The starting design was a 122-residue nanobody modelled against a bacterial ParE-like toxin from a type II ParDE toxin-antitoxin system. Every structure here was computed, and every verdict on binding came from a prediction about the interface, not a measurement.

Target: MSRRLLFLPDARREFLSAVALYEEARPGLGAEFARAVEQAAGRALAFPRSGEPSVADTRCVGVAGFPFSLSYRSQGDGALLVLAVARPSRWNYWGGVTRRG

Starting design: QVQLQESGGGLVQAGGSLRLSCAVSGSVSNIIFEDWYRQAPGKQRELVASLYSNGNTDYADSVKGRFTITRDNAKNTVYLQMNSLKPEDTAVYYCHATEVSRSGSGPNIDYWGQGTQVTVSS

Computed backbone of the complex, before any changes:
């Protein structure tokens, strides 16, 4: 297996924080959010160029049913690096958009 | 059920300060995001500041260090304190809130205020 999904520490923190927010609002909703993120990441991994182009050679894909997007970058070995899990703002998506993993 | 009403906009000179208020009526037990957006003429509406239900905040890079979002639970009001204002901050500012749906489908309900104009003169 050569396909890998990697989260930067900041993206992982954002993801877990959102899971906790949704779970506290309604039991089980955090799990639904996590599944939606996994599905979005899986589609981006399978079709890396399907996401909307953004700054610094990144792309974004929406998390279906939630007001979140994944900001990601393809690695040369078929891996996909998730840079942010955040509510979108086109010009200030996750701060430090020039950072590369 | 949630209604939002902004106030506090106006004309201010560059370098000045304003505080916007957003009065929130209705239940806030299911509100997970409370935000300020802004829209300048001919531009897309953009997220400026966010307050999450756990008390964490987030800001657009262009306003970080100058703007502060806070909440007064007793008054059920969200504030945007805007310091060191620049002409580029001129926009209509909108209060926004996201409520989580009580059902297992459609988890987000969005509420918008009417907007308040902020004009920063040079």
């Amino acid at each position: 297996m050569s396909r890998r999904l990697l989260f930067l520490p900041d993206a992982r923190r954002e993801f877990l924080s959102a899971v906790a927010l949704y779970e506290e609002a309604r039991p089980g909703l955090g799990a639904e959010f996590a599944r939606a993120v996994e599905q979005a990441a899986g589609r981006a991994l399978a079709f890396p160029r399907s996401g909307e182009p953004s700054v610094a050679d990144t792309r974004c894909v929406g998390v279906a049913g939630f007001p979140f997007s994944l900001s990601y970058r393809s690695q040369g070995d078929g891996a996909l690096l998730v840079l942010a899990v955040a509510r979108p703002s086109r010009w200030n998506y996750w701060g430090g958009v020039t950072r590369r993993g | 059920q949630v209604q939002l009403q902004e106030s506090g906009g106006g004309l201010v000179q560059a370098g000045g300060s304003l505080r916007l208020s957003c009065a929130v009526s209705g239940s806030v037990s299911n509100i997970i995001f409370e935000d300020w957006y802004r829209q300048a003429p001919g531009k897309q509406r953009e997220l400026v500041a966010s307050l999450y239900s756990n008390g964490n905040t987030d800001y657009a890079d262009s306003v970080k260090g100058r703007f502060t979002i806070t909440r007064d639970n007793a008054k059920n009001t969200v504030y945007l304190q805007m310091n060191s204002l620049k002409p580029e901050d001129t926009a209509v500012y909108y209060c926004h809130a996201t409520e989580v749906s009580r059902s297992g489908s459609g988890p987000n309900i969005d509420y918008w205020g009417q907007g308040t104009q902020v004009t920063v003169s040079s």

Residues are numbered sequentially along each chain, without an antibody numbering scheme. In CDR1, I32 rested against target Y22, F33 lay against target F68 and R87, and D35 formed a salt bridge with that same arginine. From CDR2, Y52 and N54 met target L21. In CDR3, V100 sat among target Y22, A25 and L29, and the backbone of S101 hydrogen-bonded to target R26. Further along the loop, P107 touched target L29, G65 and F66, and N108 touched target P67.

## Variant 1

With F33L/S103G, the nanobody was expected to be a much weaker binder, and the start remained the working design. No reliable pose emerged. F33 had offered a broad aromatic face to target F68 and R87, whereas S103 only grazed target R26. Losing the ring was the likelier cause, although the glycine could also have loosened CDR3.

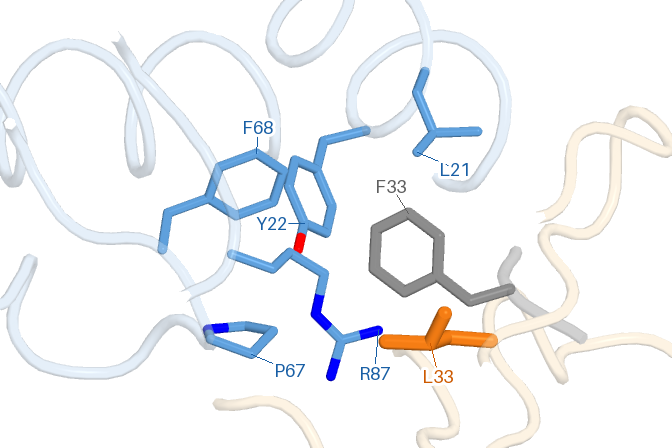
F33L near target L21, Y22, P67, F68 and R87, with the old side chain gray, the new one orange and the target's residues blue. Only one of the repeated predictions is pictured each time, with dashes for its possible hydrogen bonds; the description keeps to bonds found in a majority of the models.

## Variant 2

R102Q left the expected binding about the same and was not kept. Arginine and glutamine both just brushed target R26, so removing the positive charge from this CDR3 position seemed to matter little.

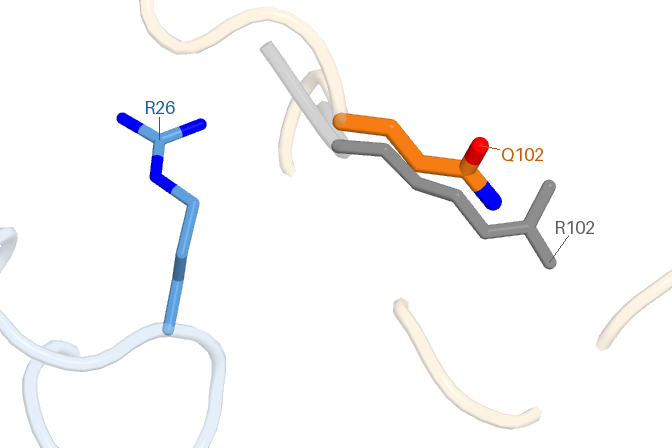
R102Q beside target R26.

## Variant 3

D35E was expected to give a weaker binder and was dropped. Glutamate preserved the salt bridge to target R87, and binder D58 gained one to target R90, but V100 lost touch with target A25. The extra methylene may have nudged the nanobody out of its fit, suggesting that reach mattered here as well as charge.

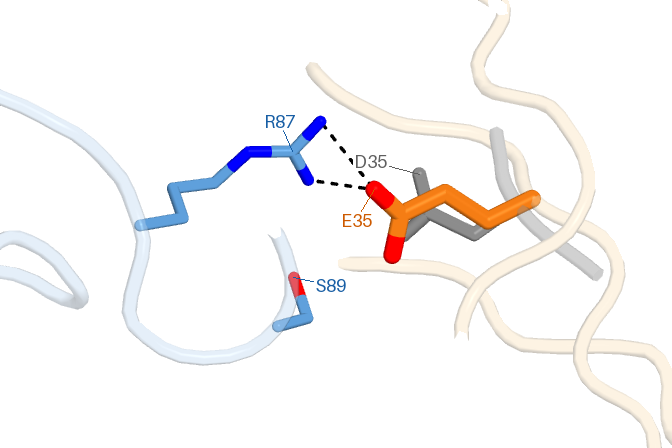
D35E with target R87 and S89.

## Variant 4

R102Q/G106Y was expected to be a stronger binder and became the working design. Q102 now hydrogen-bonded to the backbone of target A25, and binder N108 gained a hydrogen bond to target Y22. Position 106 made no lasting contact as either residue. Since R102Q alone had been neutral, the tyrosine probably contributed, alone or with the glutamine, perhaps by restricting the shape of CDR3.

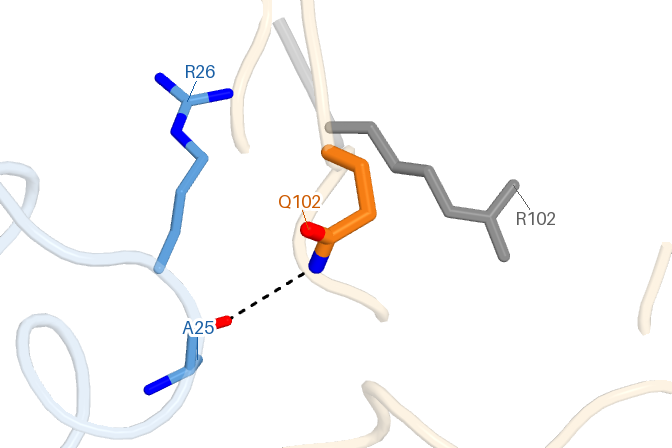
R102Q next to target A25 and R26.

## Variant 5

V100R was set aside, as it was expected to bind far more weakly. The valine had nestled among target Y22, A25 and L29, and with arginine the complex could not be modelled with confidence. A long, charged side chain probably suited neither this nonpolar patch nor the nearby positive charge of target R26.

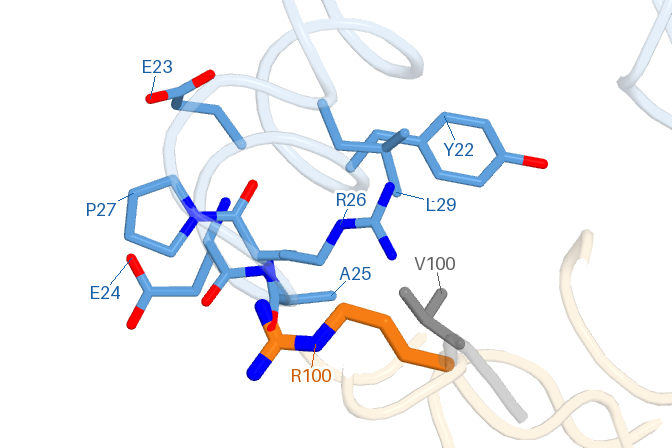
V100R laid onto the earlier pose, near target Y22, A25, R26 and L29.

## Variant 6

The pair S101I/N108D made for a weaker expected binder and was discarded. I101 retained the hydrogen bond to target R26, which came from the binder's backbone. N108 had hydrogen-bonded to target Y22 and the backbone of target G65, but aspartate only skimmed target Y22 and P67. Putting a charge beside these nonpolar rings may have been costly, though the isoleucine could have shared the blame.

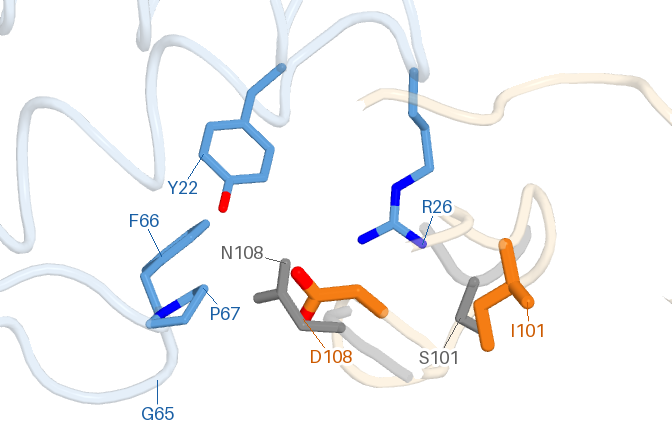
S101I/N108D with target Y22, R26, G65, F66 and P67.

## Variant 7

For I32K/S101E, the expectation was a much weaker binder, so neither change stayed. No dependable pose was found. Lysine put a charge where isoleucine had covered target Y22, a plausible source of trouble, but its effect could not be separated from that of the glutamate near target R26.

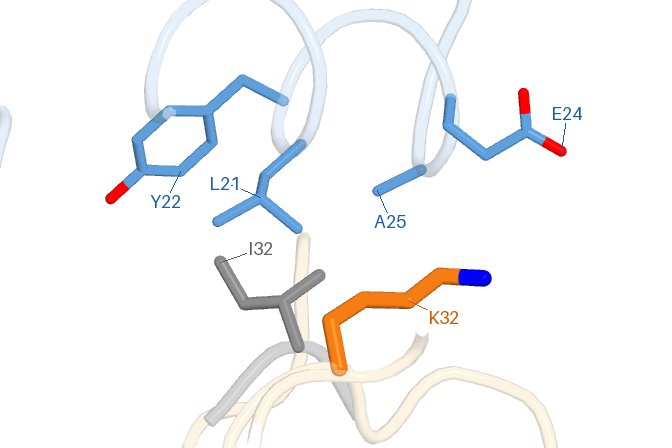
I32K laid onto the earlier pose, near target L21, Y22, E24 and A25.

## Variant 8

N54W/Q102V was expected to be a weaker binder and went no further. Where asparagine had touched target L21, tryptophan reached target S17, A18 and F68, while V102 gave up the hydrogen bond to target A25. The pose moved, parting binder F33, L47 and V100 from target Y22, S89 and L29, respectively. The bulky ring may have won its contacts at the expense of the overall fit.

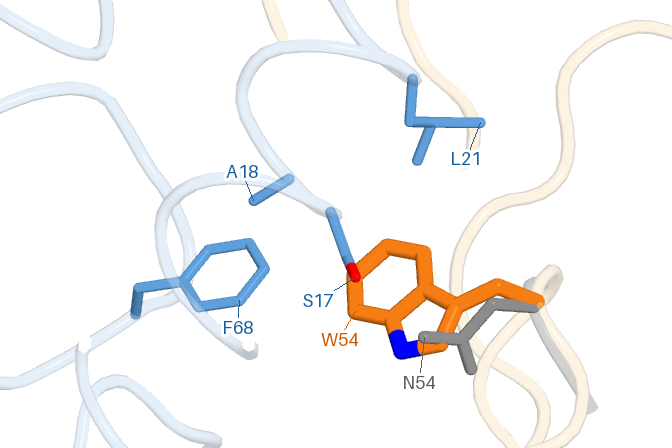
N54W with target S17, A18, L21 and F68, with the old binder laid onto the new pose.

## Variant 9

Y59T/N108S lowered the expected binding and was not adopted. Position 59, in CDR2, stayed clear of the target either way. Serine lost both of asparagine's hydrogen bonds, to target Y22 and G65, and found nothing in return. It was probably too short, although an indirect effect of Y59T remained possible.

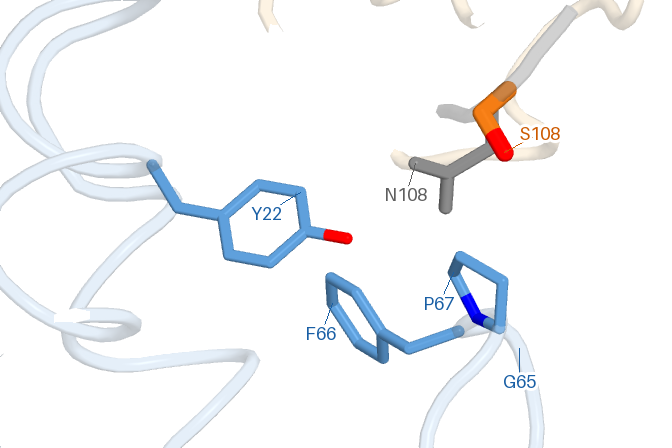
N108S near target Y22, G65, F66 and P67.

## Variant 10

With I32V, the nanobody was expected to bind about as well as the working design, which stayed in place. The smaller side chain traded target Y22 for L21, and binder N54 lost its contact with that leucine. One nonpolar contact apparently stood in for another.

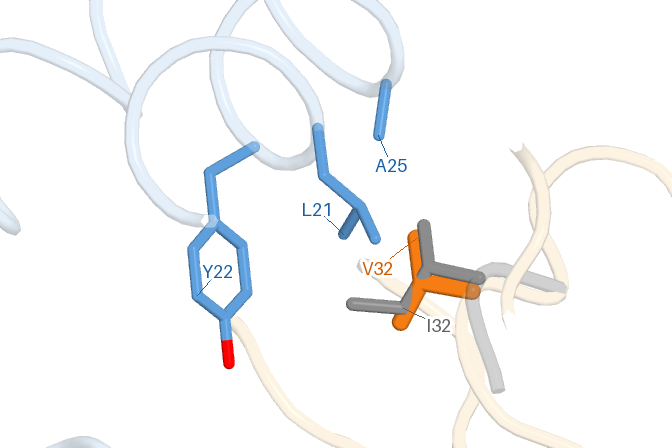
I32V with target L21, Y22 and A25.

## Variant 11

N108L was expected to produce a stronger binder and was carried forward. Asparagine's two hydrogen bonds gave way to leucine nestling against target Y22, F66 and P67, while binder V100 exchanged target Y22 for R26. Leucine is close to asparagine in size, and covering those rings was probably worth more than polar bonds that must compete with water.

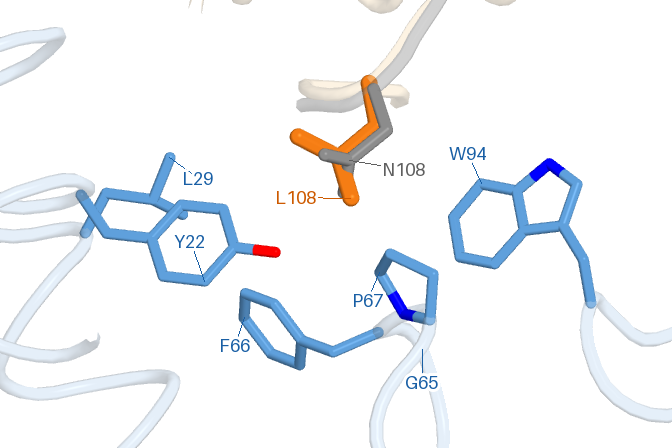
N108L among target Y22, L29, G65, F66, P67 and W94, with the old binder laid onto the new pose.

## Variant 12

Q102G made no real difference to expected binding, and glutamine stayed. Glycine lost the hydrogen bond to the backbone of target A25 and only grazed target R26. That bond therefore seemed dispensable, at least in this design.

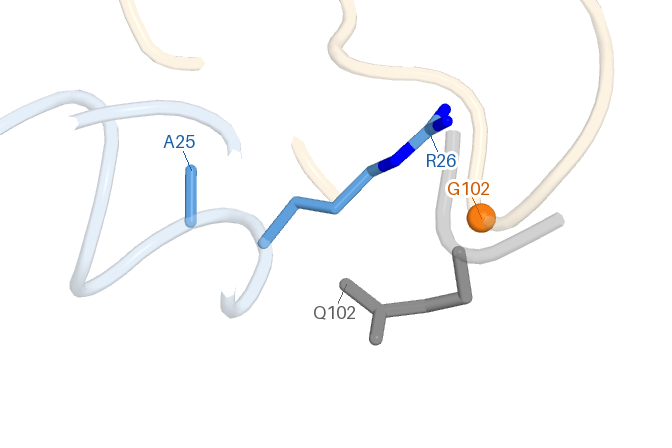
Q102G beside target A25 and R26.

## Variant 13

V100F/Q102D was expected to be a weaker binder and was left behind. Phenylalanine met the same target residues as valine, A25, R26 and L29, while aspartate lost the bond to A25. Because glycine had shed that bond harmlessly, ring bulk or the new charge was the likelier problem. Added contacts from binder I32 and F33 to target L21 did not compensate.

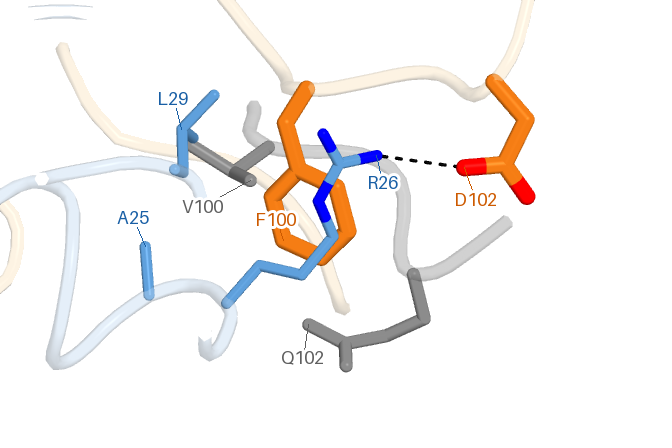
V100F/Q102D with target A25, R26 and L29.

## Variant 14

The changes I32M/N54V were expected to weaken the binder, and neither was retained. Methionine spanned target L21 and Y22, where isoleucine had met only Y22, and V54 largely withdrew from target L21. Binder F33 also gained target L21 and P67. These contacts offered no clear explanation for the decline.

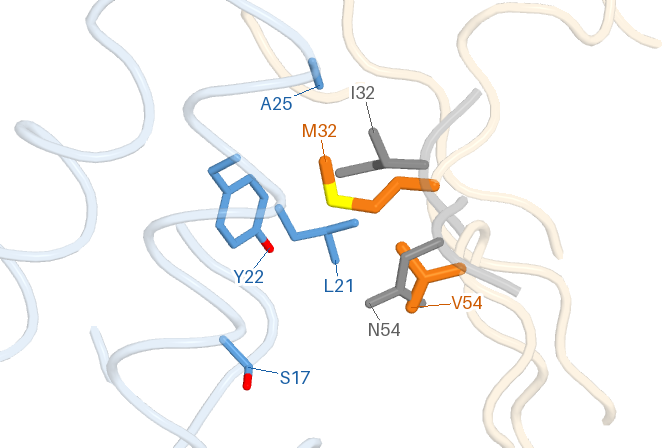
I32M/N54V with target S17, L21, Y22 and A25.

## Variant 15

Expected binding held roughly level with P107R, which was not taken up. Proline had leaned on target L29, whereas arginine found no stable partner. New hydrogen bonds to target R26, from binder S101 and the backbone of S105, may have offset the loss.

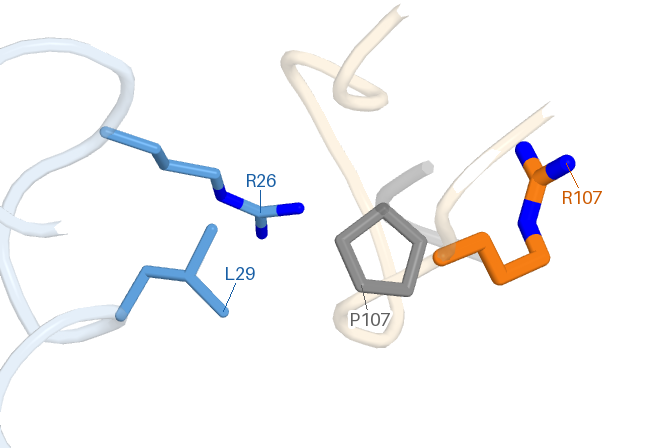
P107R near target R26 and L29.

## Variant 16

I32L/L108N was expected to be a far weaker binder and was rejected. L32 touched target L21 as well as Y22, and the pose shifted. N108 recovered its hydrogen bonds to target Y22 and G65 but lacked leucine's contact with target F66. Undoing the earlier gain at 108 probably explained part of the drop, and leucine's different branching at 32 may have added to it.

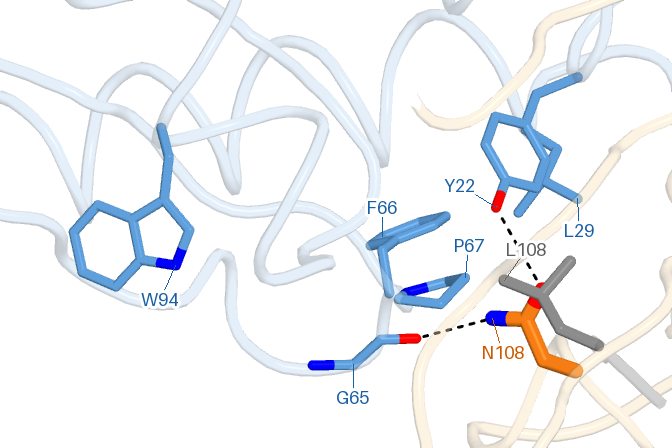
L108N among target Y22, L29, G65, F66, P67 and W94.

## Variant 17

With I32E/P107A, a much weaker binder was expected, and the working design stood. The model settled on no trustworthy pose, leaving neither I32's contact with target Y22 nor P107's with target L29 to compare. Since the proline had already been replaced without harm, suspicion fell mainly on the charge at 32, though alanine was never tried alone.

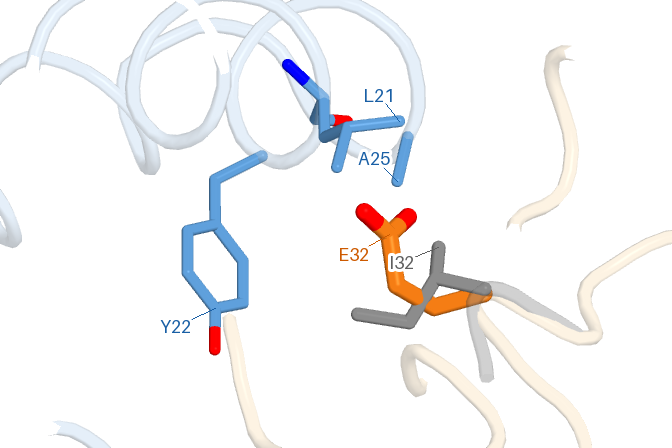
I32E laid onto the earlier pose, near target L21, Y22 and A25.

## Variant 18

I32V/N56I was expected to be a stronger binder and took over as the working design. Valine again moved from target Y22 to L21, which binder F33 also gained and N54 lost. In CDR2, I56 lightly touched target S17, where asparagine had made no lasting contact. I32V had been neutral in an earlier design, hinting at a role for I56 or the combination, but so light a touch hardly explained the gain.

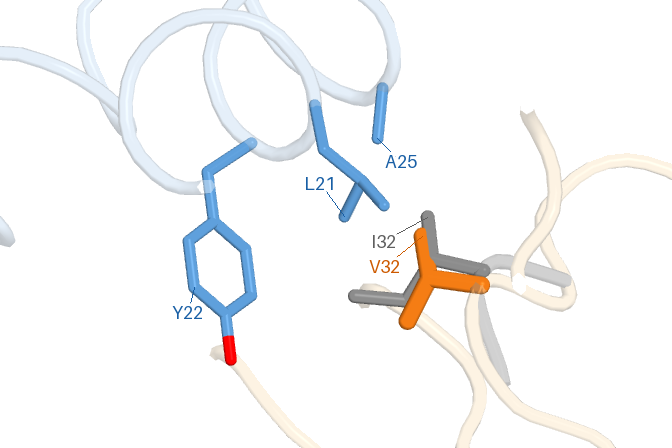
I32V beside target L21, Y22 and A25.

## Variant 19

After I109L, the nanobody was expected to be neither a stronger nor a weaker binder, and the change was not kept. Neither side chain engaged the target consistently. Binder D110 picked up a contact with target W91, to no evident benefit.

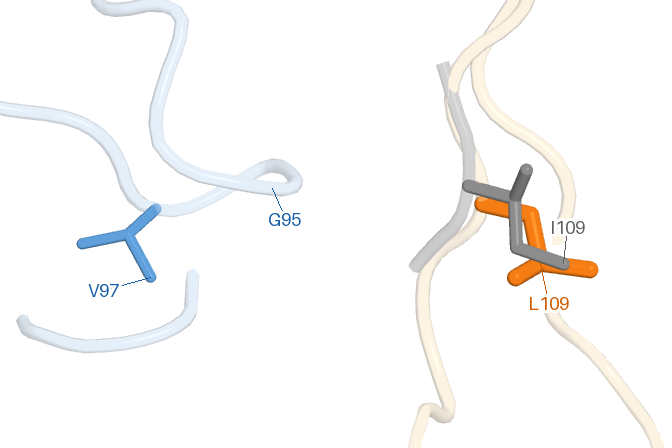
I109L near target G95 and V97.

## The final design and the target's preferences

The best design was variant 18, carrying I32V/N56I/R102Q/G106Y/N108L. It was expected to be a far stronger binder than the start, and its interface was modelled with confidence.

Final design: QVQLQESGGGLVQAGGSLRLSCAVSGSVSNIVFEDWYRQAPGKQRELVASLYSNGITDYADSVKGRFTITRDNAKNTVYLQMNSLKPEDTAVYYCHATEVSQSGSYPLIDYWGQGTQVTVSS

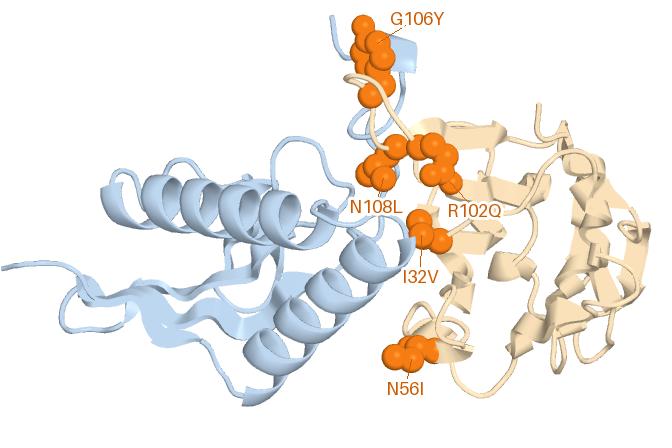
The whole final complex, with the target pale blue, the binder pale orange and the side chains that differ from the start as orange spheres.

The predictions favored compact nonpolar side chains along the target's L21, Y22, A25 and L29 and the neighboring F66 and P67. That meant leucine at binder position 108, the only gain traced to a single change, valine at 100, and valine or isoleucine at 32. They also favored keeping aromatic F33 against target F68 and R87, and the short D35 for its salt bridge to R87.

Around this core, binder Y52 met target L21 and R87, S50 hydrogen-bonded to R87, and the backbone of S101 bonded to target R26. In the framework, Y37 and W112 lay against target W91, while R45 and L47 made backbone bonds to target W91 and S89, respectively. Y106 and I56 were worth retaining, though each arrived with a second change, and positions 102, 107 and 109 tolerated some substitutions.

The predictions argued against arginine at 100, a longer acid at 35 and polar residues at 108. Less certainly, since the changes came in pairs, they discouraged charges or leucine at 32 and large rings at 54 or 100. Extra contacts often accompanied weaker expected binding, so a close fit to the nonpolar surface appeared to matter more than touching additional residues.